Reading mutations in a minibinder against an AsnC family regulator

The starting design is a 67-residue minibinder that lays its third strand alongside a strand of its target, an AsnC family transcriptional regulator from Micrococcales.

Target sequence: MPAPSRTPSQNPQPTGTAVPARPVDDLDRAIVTLLIADGRLSNAELARRVGCPESTCAGRVRALRESGVIAGVHADVDHAALGRPLEAMVALRFAGHTRASMSSFRKRIAAVPGVIAAYHVAGADDFLVHVTAPSSDGLRDLVLEHLTSVEGVSHAQTSLVFERIPGTLPAG

Starting binder sequence: SPDLEVEEVEVEILSEDPSNEAIYLLTIRMRFKRNGVPMEVNFLAEAPREDVDATARQLVRDYVGPQ

In silico complex, binder last:
């Protein structure tokens, strides 16, 4: 049987009896920071780099996933290699916003081929839509057929992305 | 391809390459209307000085299409 009552040196204190997730501590932040840079790191590799036992690291990673601190792991894709070398950000402005109009757009935009993500934003524009396209005329057609055709759209501004600079945001 | 009414094409040089090779960083801004919706498209491109106009014209043609 394992020895679960072994007294490791540096466990955080419990935060209470309700159903609260344990607060993210410095070890958790170090693990998250490493996984942001390389999501394929094994628990053994994480443990070696942060200086903790592998079983401790495995438990922390599992807890971070179960609590939703680690929301997912995804491929970072070279869209040019998949035949979509153009990347653009499309800012949309709506006239006469309604809840139905915005809700319909949110549902529709997720299914548009070539859309990486959409952001509902504050300011002069209402949405920023991050897209890929196979060609300049393919980009035009995506914008015309799927974005500016949406009821209520009063303005669109497309900016070609010259370079995407990935972040290495440390978690703590 | 829908009817795009080109209203304006503007080319702005943002910086020069300090290496004396005269490679220009430029923004090409195109403004259109379609079905009453104003639209703007912005490209960022690099070109040697002698190619700036040709680069801008090609980007416009590629985006607008054979209309």
């Amino acid at each position: 049987m394992p020895a679960p009552s072994r007294t490791p040196s540096q466990n955080p204190q419990p935060t209470g009896t309700a159903v609260p997730a344990r607060p993210v501590d410095d070890l958790d932040r170090a693990i998250v920071t490493l996984l942001i840079a390389d999501g394929r790191l094994s628990n053994a590799e994480l443990a070696r780099r942060v200086g903790c036992p592998e079983s401790t690291c495995a438990g922390r990673v599992r807890a971070l996933r179960e609590s939703g601190v680690i929301a997912g792991v995804h491929a970072d894709v070279d869209h040019a290699a998949l035949g979509r070398p153009l990347e653009a950000m499309v800012a949309l402005r709506f006239a006469g916003h309604t809840r139905a109009s915005m809700s319909s757009f949110r549902k529709r935009i997720a299914a548009v081929p070539g859309v990486i993500a959409a952001y509902h934003v504050a300011g002069a524009d209402d949405f920023l839509v991050h897209v890929t396209a196979p060609s300049s005329d393919g980009l035009r057609d995506l914008v015309l057929e799927h974005l500016t055709s949406v009821e209520g759209v009063s303005h669109a501004q497309t900016s070609l992305v010259f370079e995407r600079i990935p972040g290495t945001l440390p978690a703590g | 391809s829908p009817d795009l009414e080109v209203e304006e094409v503007e080319v702005e040089i943002l910086s020069e390459d300090p290496s004396n090779e005269a490679i220009y960083l430029l923004t090409i801004r195109m403004r259109f209307k379609r079905n009453g919706v104003p639209m703007e498209v912005n490209f960022l491109a690099e070109a040697p000085r002698e190619d700036v106009d040709a680069t801008a014209r090609q980007l416009v043609r590629d985006y607008v299409g054979p209309q």

Binder P38, E40 and N42 make backbone hydrogen bonds to target A156, T158 and L160, while binder V41, F43 and L44 rest against target T158, L160 and F162. Binder P2, L4, R34 and M39 gather around L144 on a target helix, and binder D62, Y63 and V64 hydrogen-bond through their backbone near that helix's start.

All structures and binding effects described here are computed, not measured. Each mutant is compared with the reference, the best design so far. Mutations always name binder residues.

V41I + L44Y ranks worse than the starting design. In the reference, these strand positions meet target T158 and F162. The mutant cannot be placed reliably on the target, so its contacts are unknown. Both side chains grow, and either might crowd the paired strands.

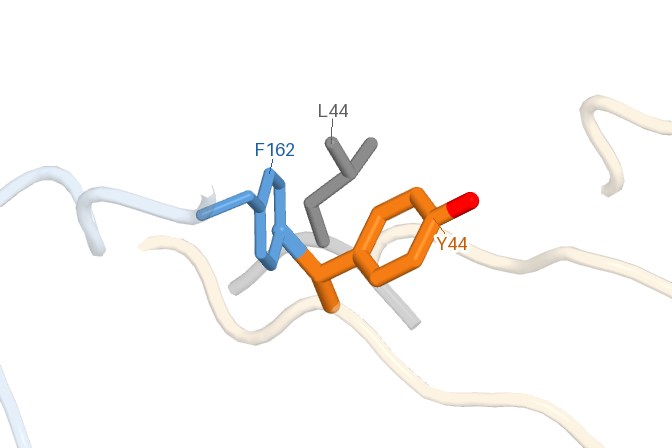
L44Y beside target F162, with the old side chain gray, the new one orange and target residues blue. Each close-up shows one of several predicted models, with close polar atoms joined by dashes; the description keeps to bonds found in a majority of the models.

S1D + P38G leaves predicted binding about the same. The terminal residue moves from grazing target R140 to lying against L144. Glycine gives up proline's contact with target H155 but, having a backbone NH, can add a hydrogen bond to S154. Gains and losses may cancel.

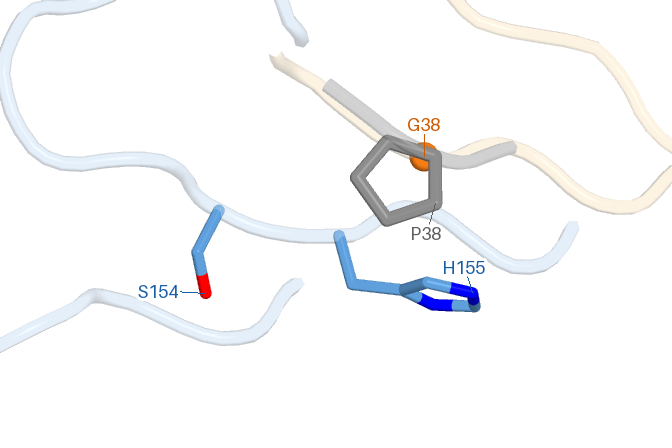
P38G near target S154 and H155.

S1T + E40D ranks level with the reference. Threonine only brushes target R140, as serine does. The shorter aspartate preserves the strand pairing and the contact with target Q157, and adds a hydrogen bond to H155. An extra bond need not pay, perhaps because water serves these polar groups equally well.

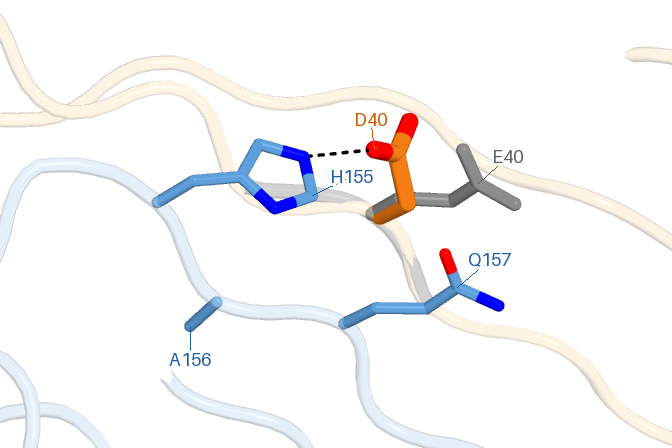
E40D with target H155, A156 and Q157.

D62N + G65Y is expected to hurt. Binder D62 bonds to target D137 through its backbone, and G65 sits at the edge of R140. No dependable pose emerges for the mutant. Replacing flexible glycine with a bulky ring could disturb the end of the binder helix, though the asparagine may also contribute.

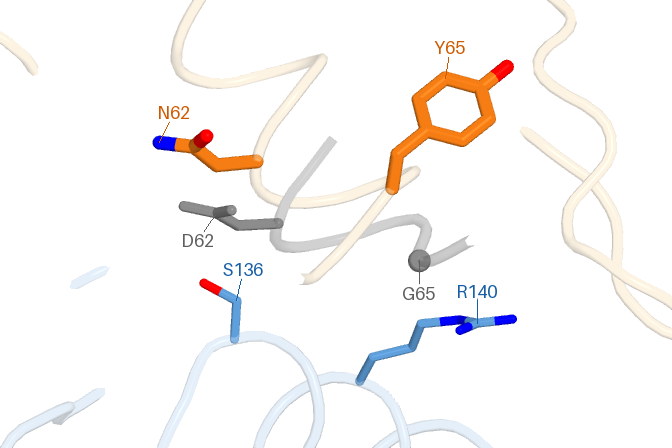
D62N and G65Y near target S136 and R140.

For R34S + E40A, the predicted effect is roughly neutral. It removes side chains that touch target L144 and Q157, suggesting that neither is essential. The mutant's placement is uncertain, however, so this reading is tentative.

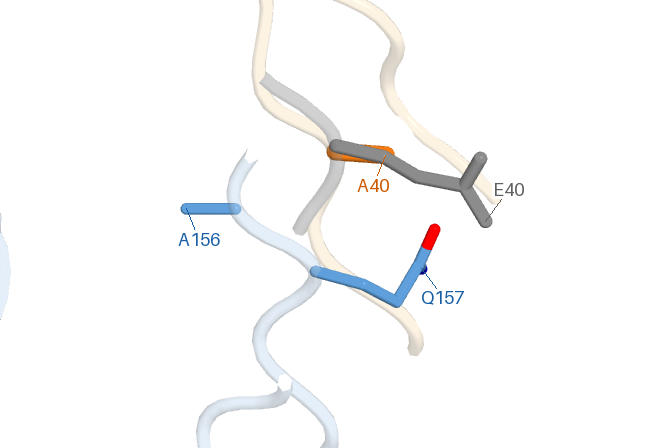
E40A beside target A156 and Q157.

Predicted binding is weaker with V41T + Y63T. Threonine puts a hydroxyl where valine meets target T158, and the other mutation removes a ring lying against R140. Either could cost nonpolar contact, but there is no trustworthy model of the complex to check.

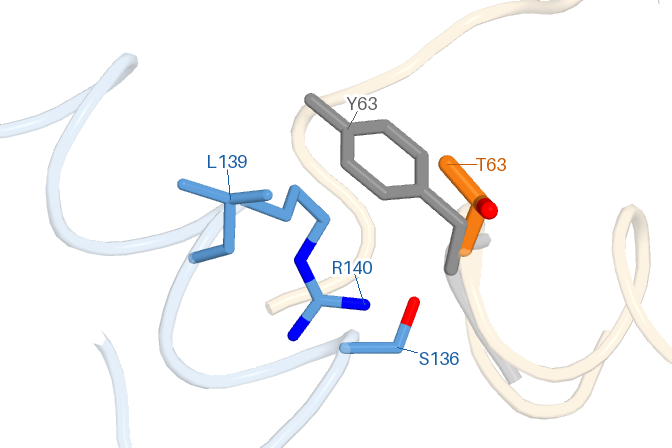
Y63T overlaid on the reference's pose, with target S136, L139 and R140.

E40T + F43I ranks worse, and its position on the target is unresolved. Both new residues generally suit strands. Since position 40 has already accepted shorter side chains, losing the aromatic ring against target L160 is a plausible cause, though it is not isolated.

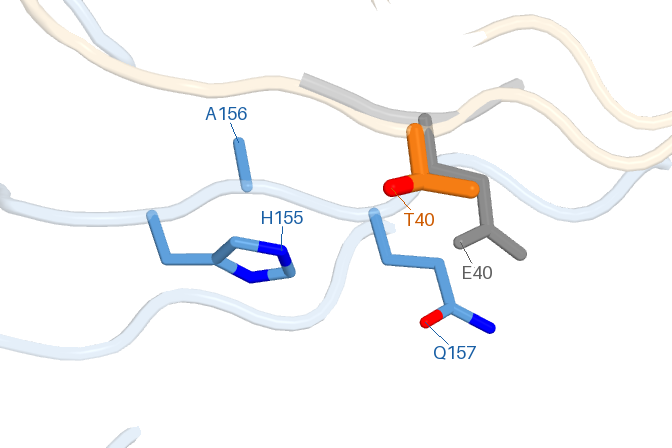
E40T with target H155, A156 and Q157.

P48E + R49K is expected to help, and becomes the reference. These positions, where the third strand gives way to the helix, have no lasting contact with the target before or after. Elsewhere, binder P2 gains contact with target R140 and binder L4 loosens from L144. Those shifts do not explain the gain, which may arise within the binder's own fold.

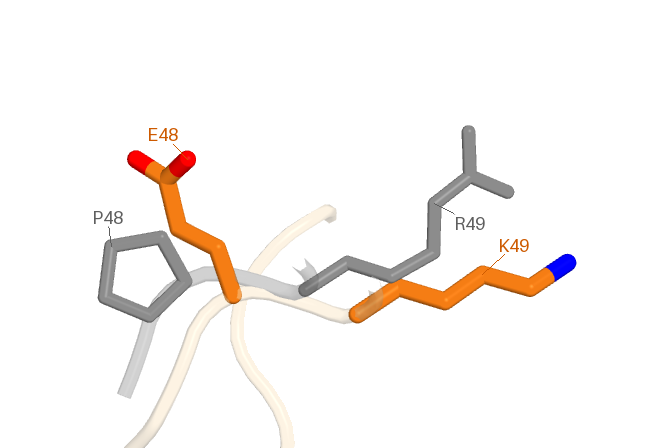
P48E and R49K, with no target residue close enough to draw.

E40D + N42I makes no appreciable difference to the ranking. Aspartate again reaches target H155. Isoleucine leans on target Q157 while keeping asparagine's backbone bonds to T158 and L160. Strand pairing uses main-chain atoms, which probably explains why such different side chains fit at 42.

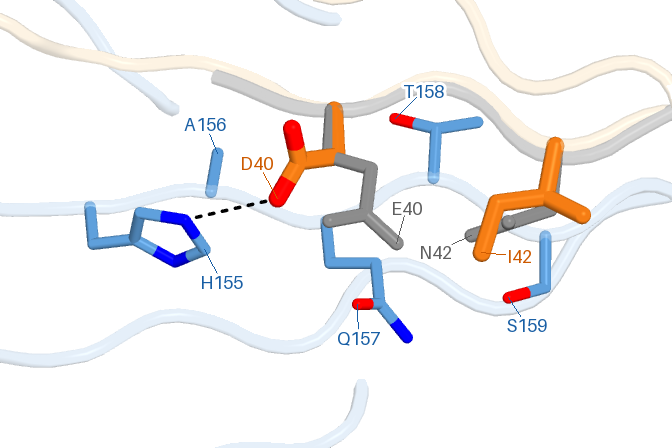
E40D and N42I along target H155 to S159.

The predicted effect of L4A + L44Y is strongly negative, with no reliable pose. Binder L4 only skims target R140 and L144 in this reference, while L44 lies against F162. Tyrosine at 44 has now appeared in two poorer mutants, which casts suspicion on it, but alanine could also weaken the binder's first strand.

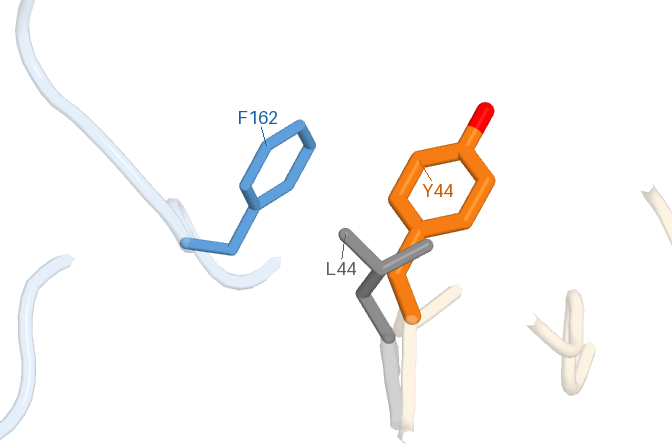
L44Y overlaid on the reference's pose, beside target F162.

L4V + E10R ranks worse. It shortens the leucine near target R140 and L144 and reverses a charge on the first strand, at a position with no persistent target contact. The resulting complex is uncertain, and the old contacts offer little explanation.

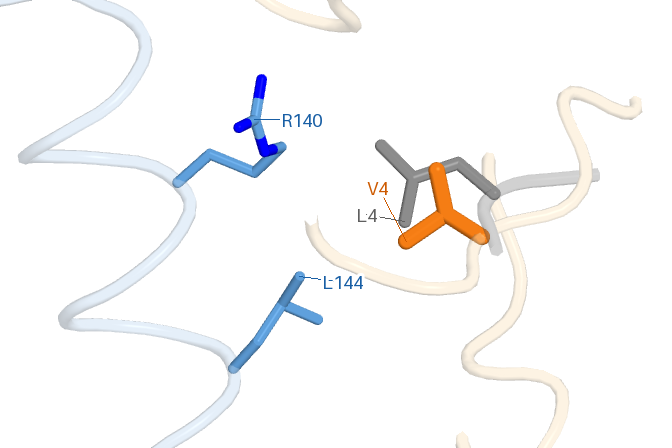
L4V near target R140 and L144.

With F43M + L44P, predicted binding is much weaker and the binder finds no convincing placement. Both residues that cover target L160 and F162 are replaced. Proline lacks a backbone NH and restricts the chain, so it may well distort the pairing strand.

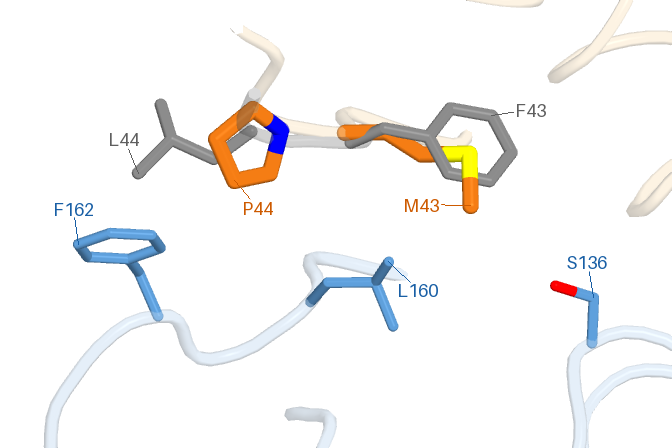
F43M and L44P with target S136, L160 and F162.

S1E + V37P also ranks far worse. The terminal serine hardly meets target R140, whereas the valine rests on S154. Position 1 has tolerated an acidic residue before, so the likelier cause is a proline directly ahead of P38, stiffening the start of the strand. No reliable pose is available to confirm this.

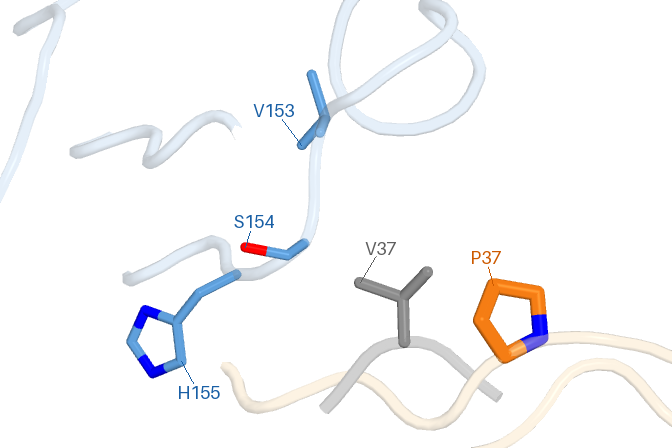
V37P near target V153, S154 and H155.

E40S + L59Q is expected to help greatly, and is carried forward. Serine keeps the backbone bonds to target A156 and T158 but drops the contact with Q157. Position 59, in the binder helix, has no regular target contact as either residue. Binder S1 and L4 settle against target R140 and L144, P2 and R34 withdraw from L144, and binder D3 comes near the like-charged target E145. These mixed changes do not account for so large a gain. Alanine at 40 showed no benefit in its mutant, so smallness alone is a doubtful explanation, and neither mutation can claim the credit.

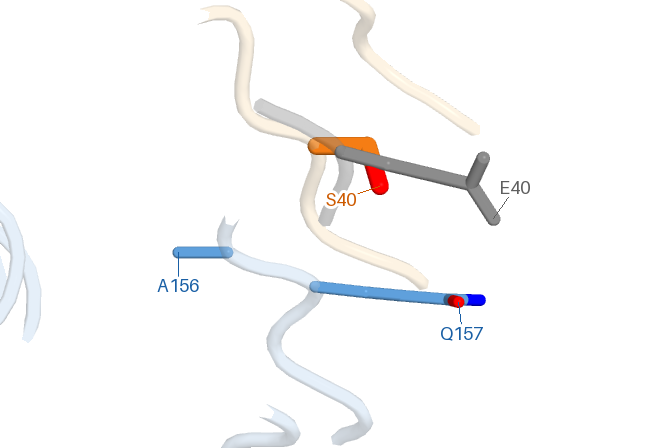
E40S beside target A156 and Q157.

P38Y + S40Y ranks far worse than this new reference. Yet the strands stay paired: Y38 touches target H155 and adds a backbone bond to S154, and Y40 reaches Q157. Meanwhile binder S1 and L4 lose their hold on target R140 and L144. The bulky rings may shift the binder unfavorably, although the contacts leave the size of the loss unexplained.

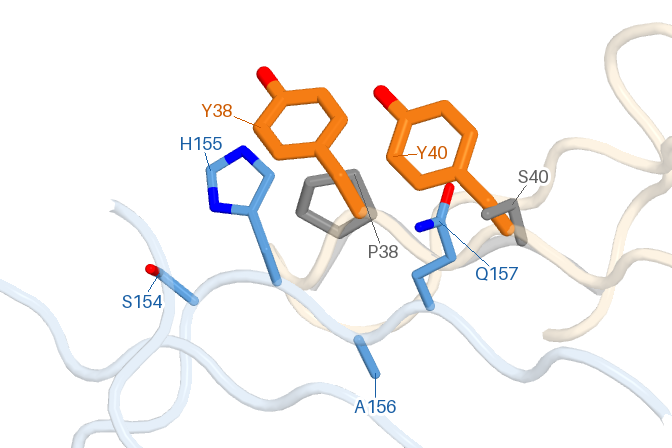
P38Y and S40Y along target S154 to Q157.

V41D + D62N is expected to hurt badly, and yields no credible pose. Binder D62 is now only marginally in touch with target S136 and D137, while V41 still sits against T158. Aspartate favors strands poorly and is costly to shield from water, making it the stronger suspect, although D62N has also appeared in a poorer mutant before.

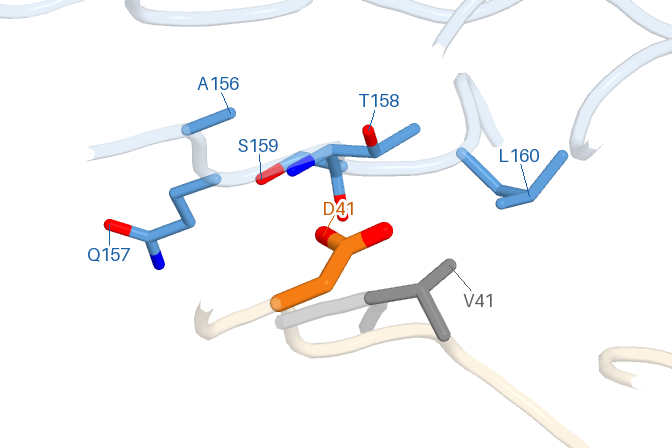
V41D overlaid on the reference's pose, along target A156 to L160.

Predicted binding is stronger with F32V + F43Y, which becomes the reference. On the second strand, valine retains phenylalanine's contacts with target L144 and T148 but lets go of S149. Tyrosine keeps a ring on target L160 and adds a hydrogen bond to S136. Binder M39 shifts from target L144 to V143, and both the D3 repulsion and a binder R34 salt bridge with target E145 disappear. The new hydroxyl is an appealing explanation, but repacking around the smaller valine could matter as much.

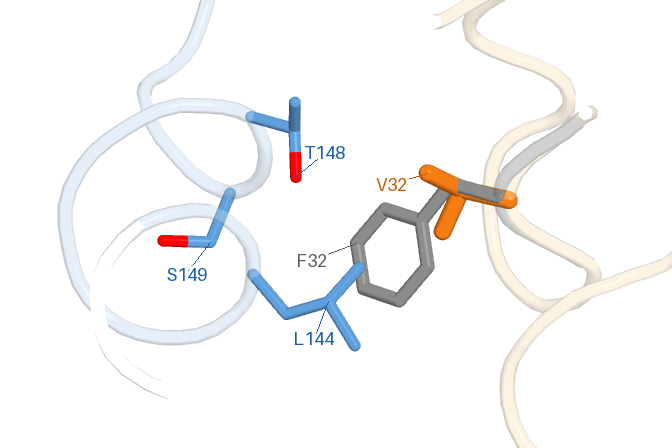
F32V with target L144, T148 and S149.

V41T + L44A has a strongly negative predicted effect. It makes the side chain against target T158 more polar and trims away most of the one against F162. Lost hydrophobic contact is a reasonable inference, though the mutant's pose is too uncertain to show it.

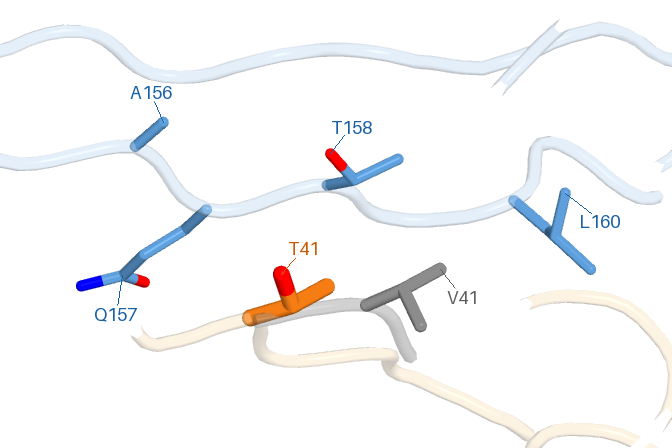
V41T with target A156, Q157, T158 and L160.

The best design overall carries F32V + E40S + F43Y + P48E + R49K + L59Q. It ranks far better than the start, and its interface is predicted with confidence.

Final binder sequence: SPDLEVEEVEVEILSEDPSNEAIYLLTIRMRVKRNGVPMSVNYLAEAEKEDVDATARQQVRDYVGPQ

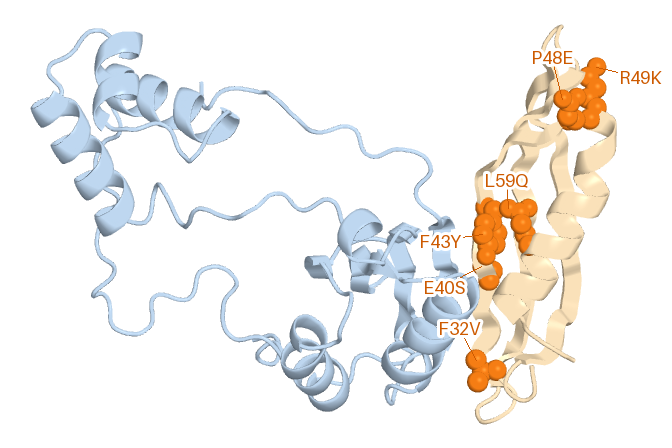
The final complex, with the target pale blue, the binder pale orange and side chains that differ from the start as orange spheres.

For this target, the predictions favor an undistorted strand whose positions 38, 40 and 42 pair through the backbone with target A156, T158 and L160. Serine at 40 belongs to the best design, and 42 appears to accept polar or nonpolar side chains. The neighbors look more demanding: valine at 41 against target T158, an aromatic ring at 43 over L160, with tyrosine also reaching S136, and leucine at 44 against F162. Every mutant altering 41 or 44 ranks worse, although each carries a second mutation.

On the target helix, the predictions favor nonpolar cover from binder L4, V32 and M39 over L144, T148 and V143. Binder Y63 lies against target S136, L139 and R140, and the backbone of binder 62 to 64 bonds to D137 and R140.

The predictions argue against proline at 37 or 44, polar residues at 41, tyrosines at 38 and 40 together, and shortening L4 or Y63, all on evidence from paired mutations. Positions away from the interface also deserve attention, since changing 48 and 49 improves predicted binding without either residue settling on the target.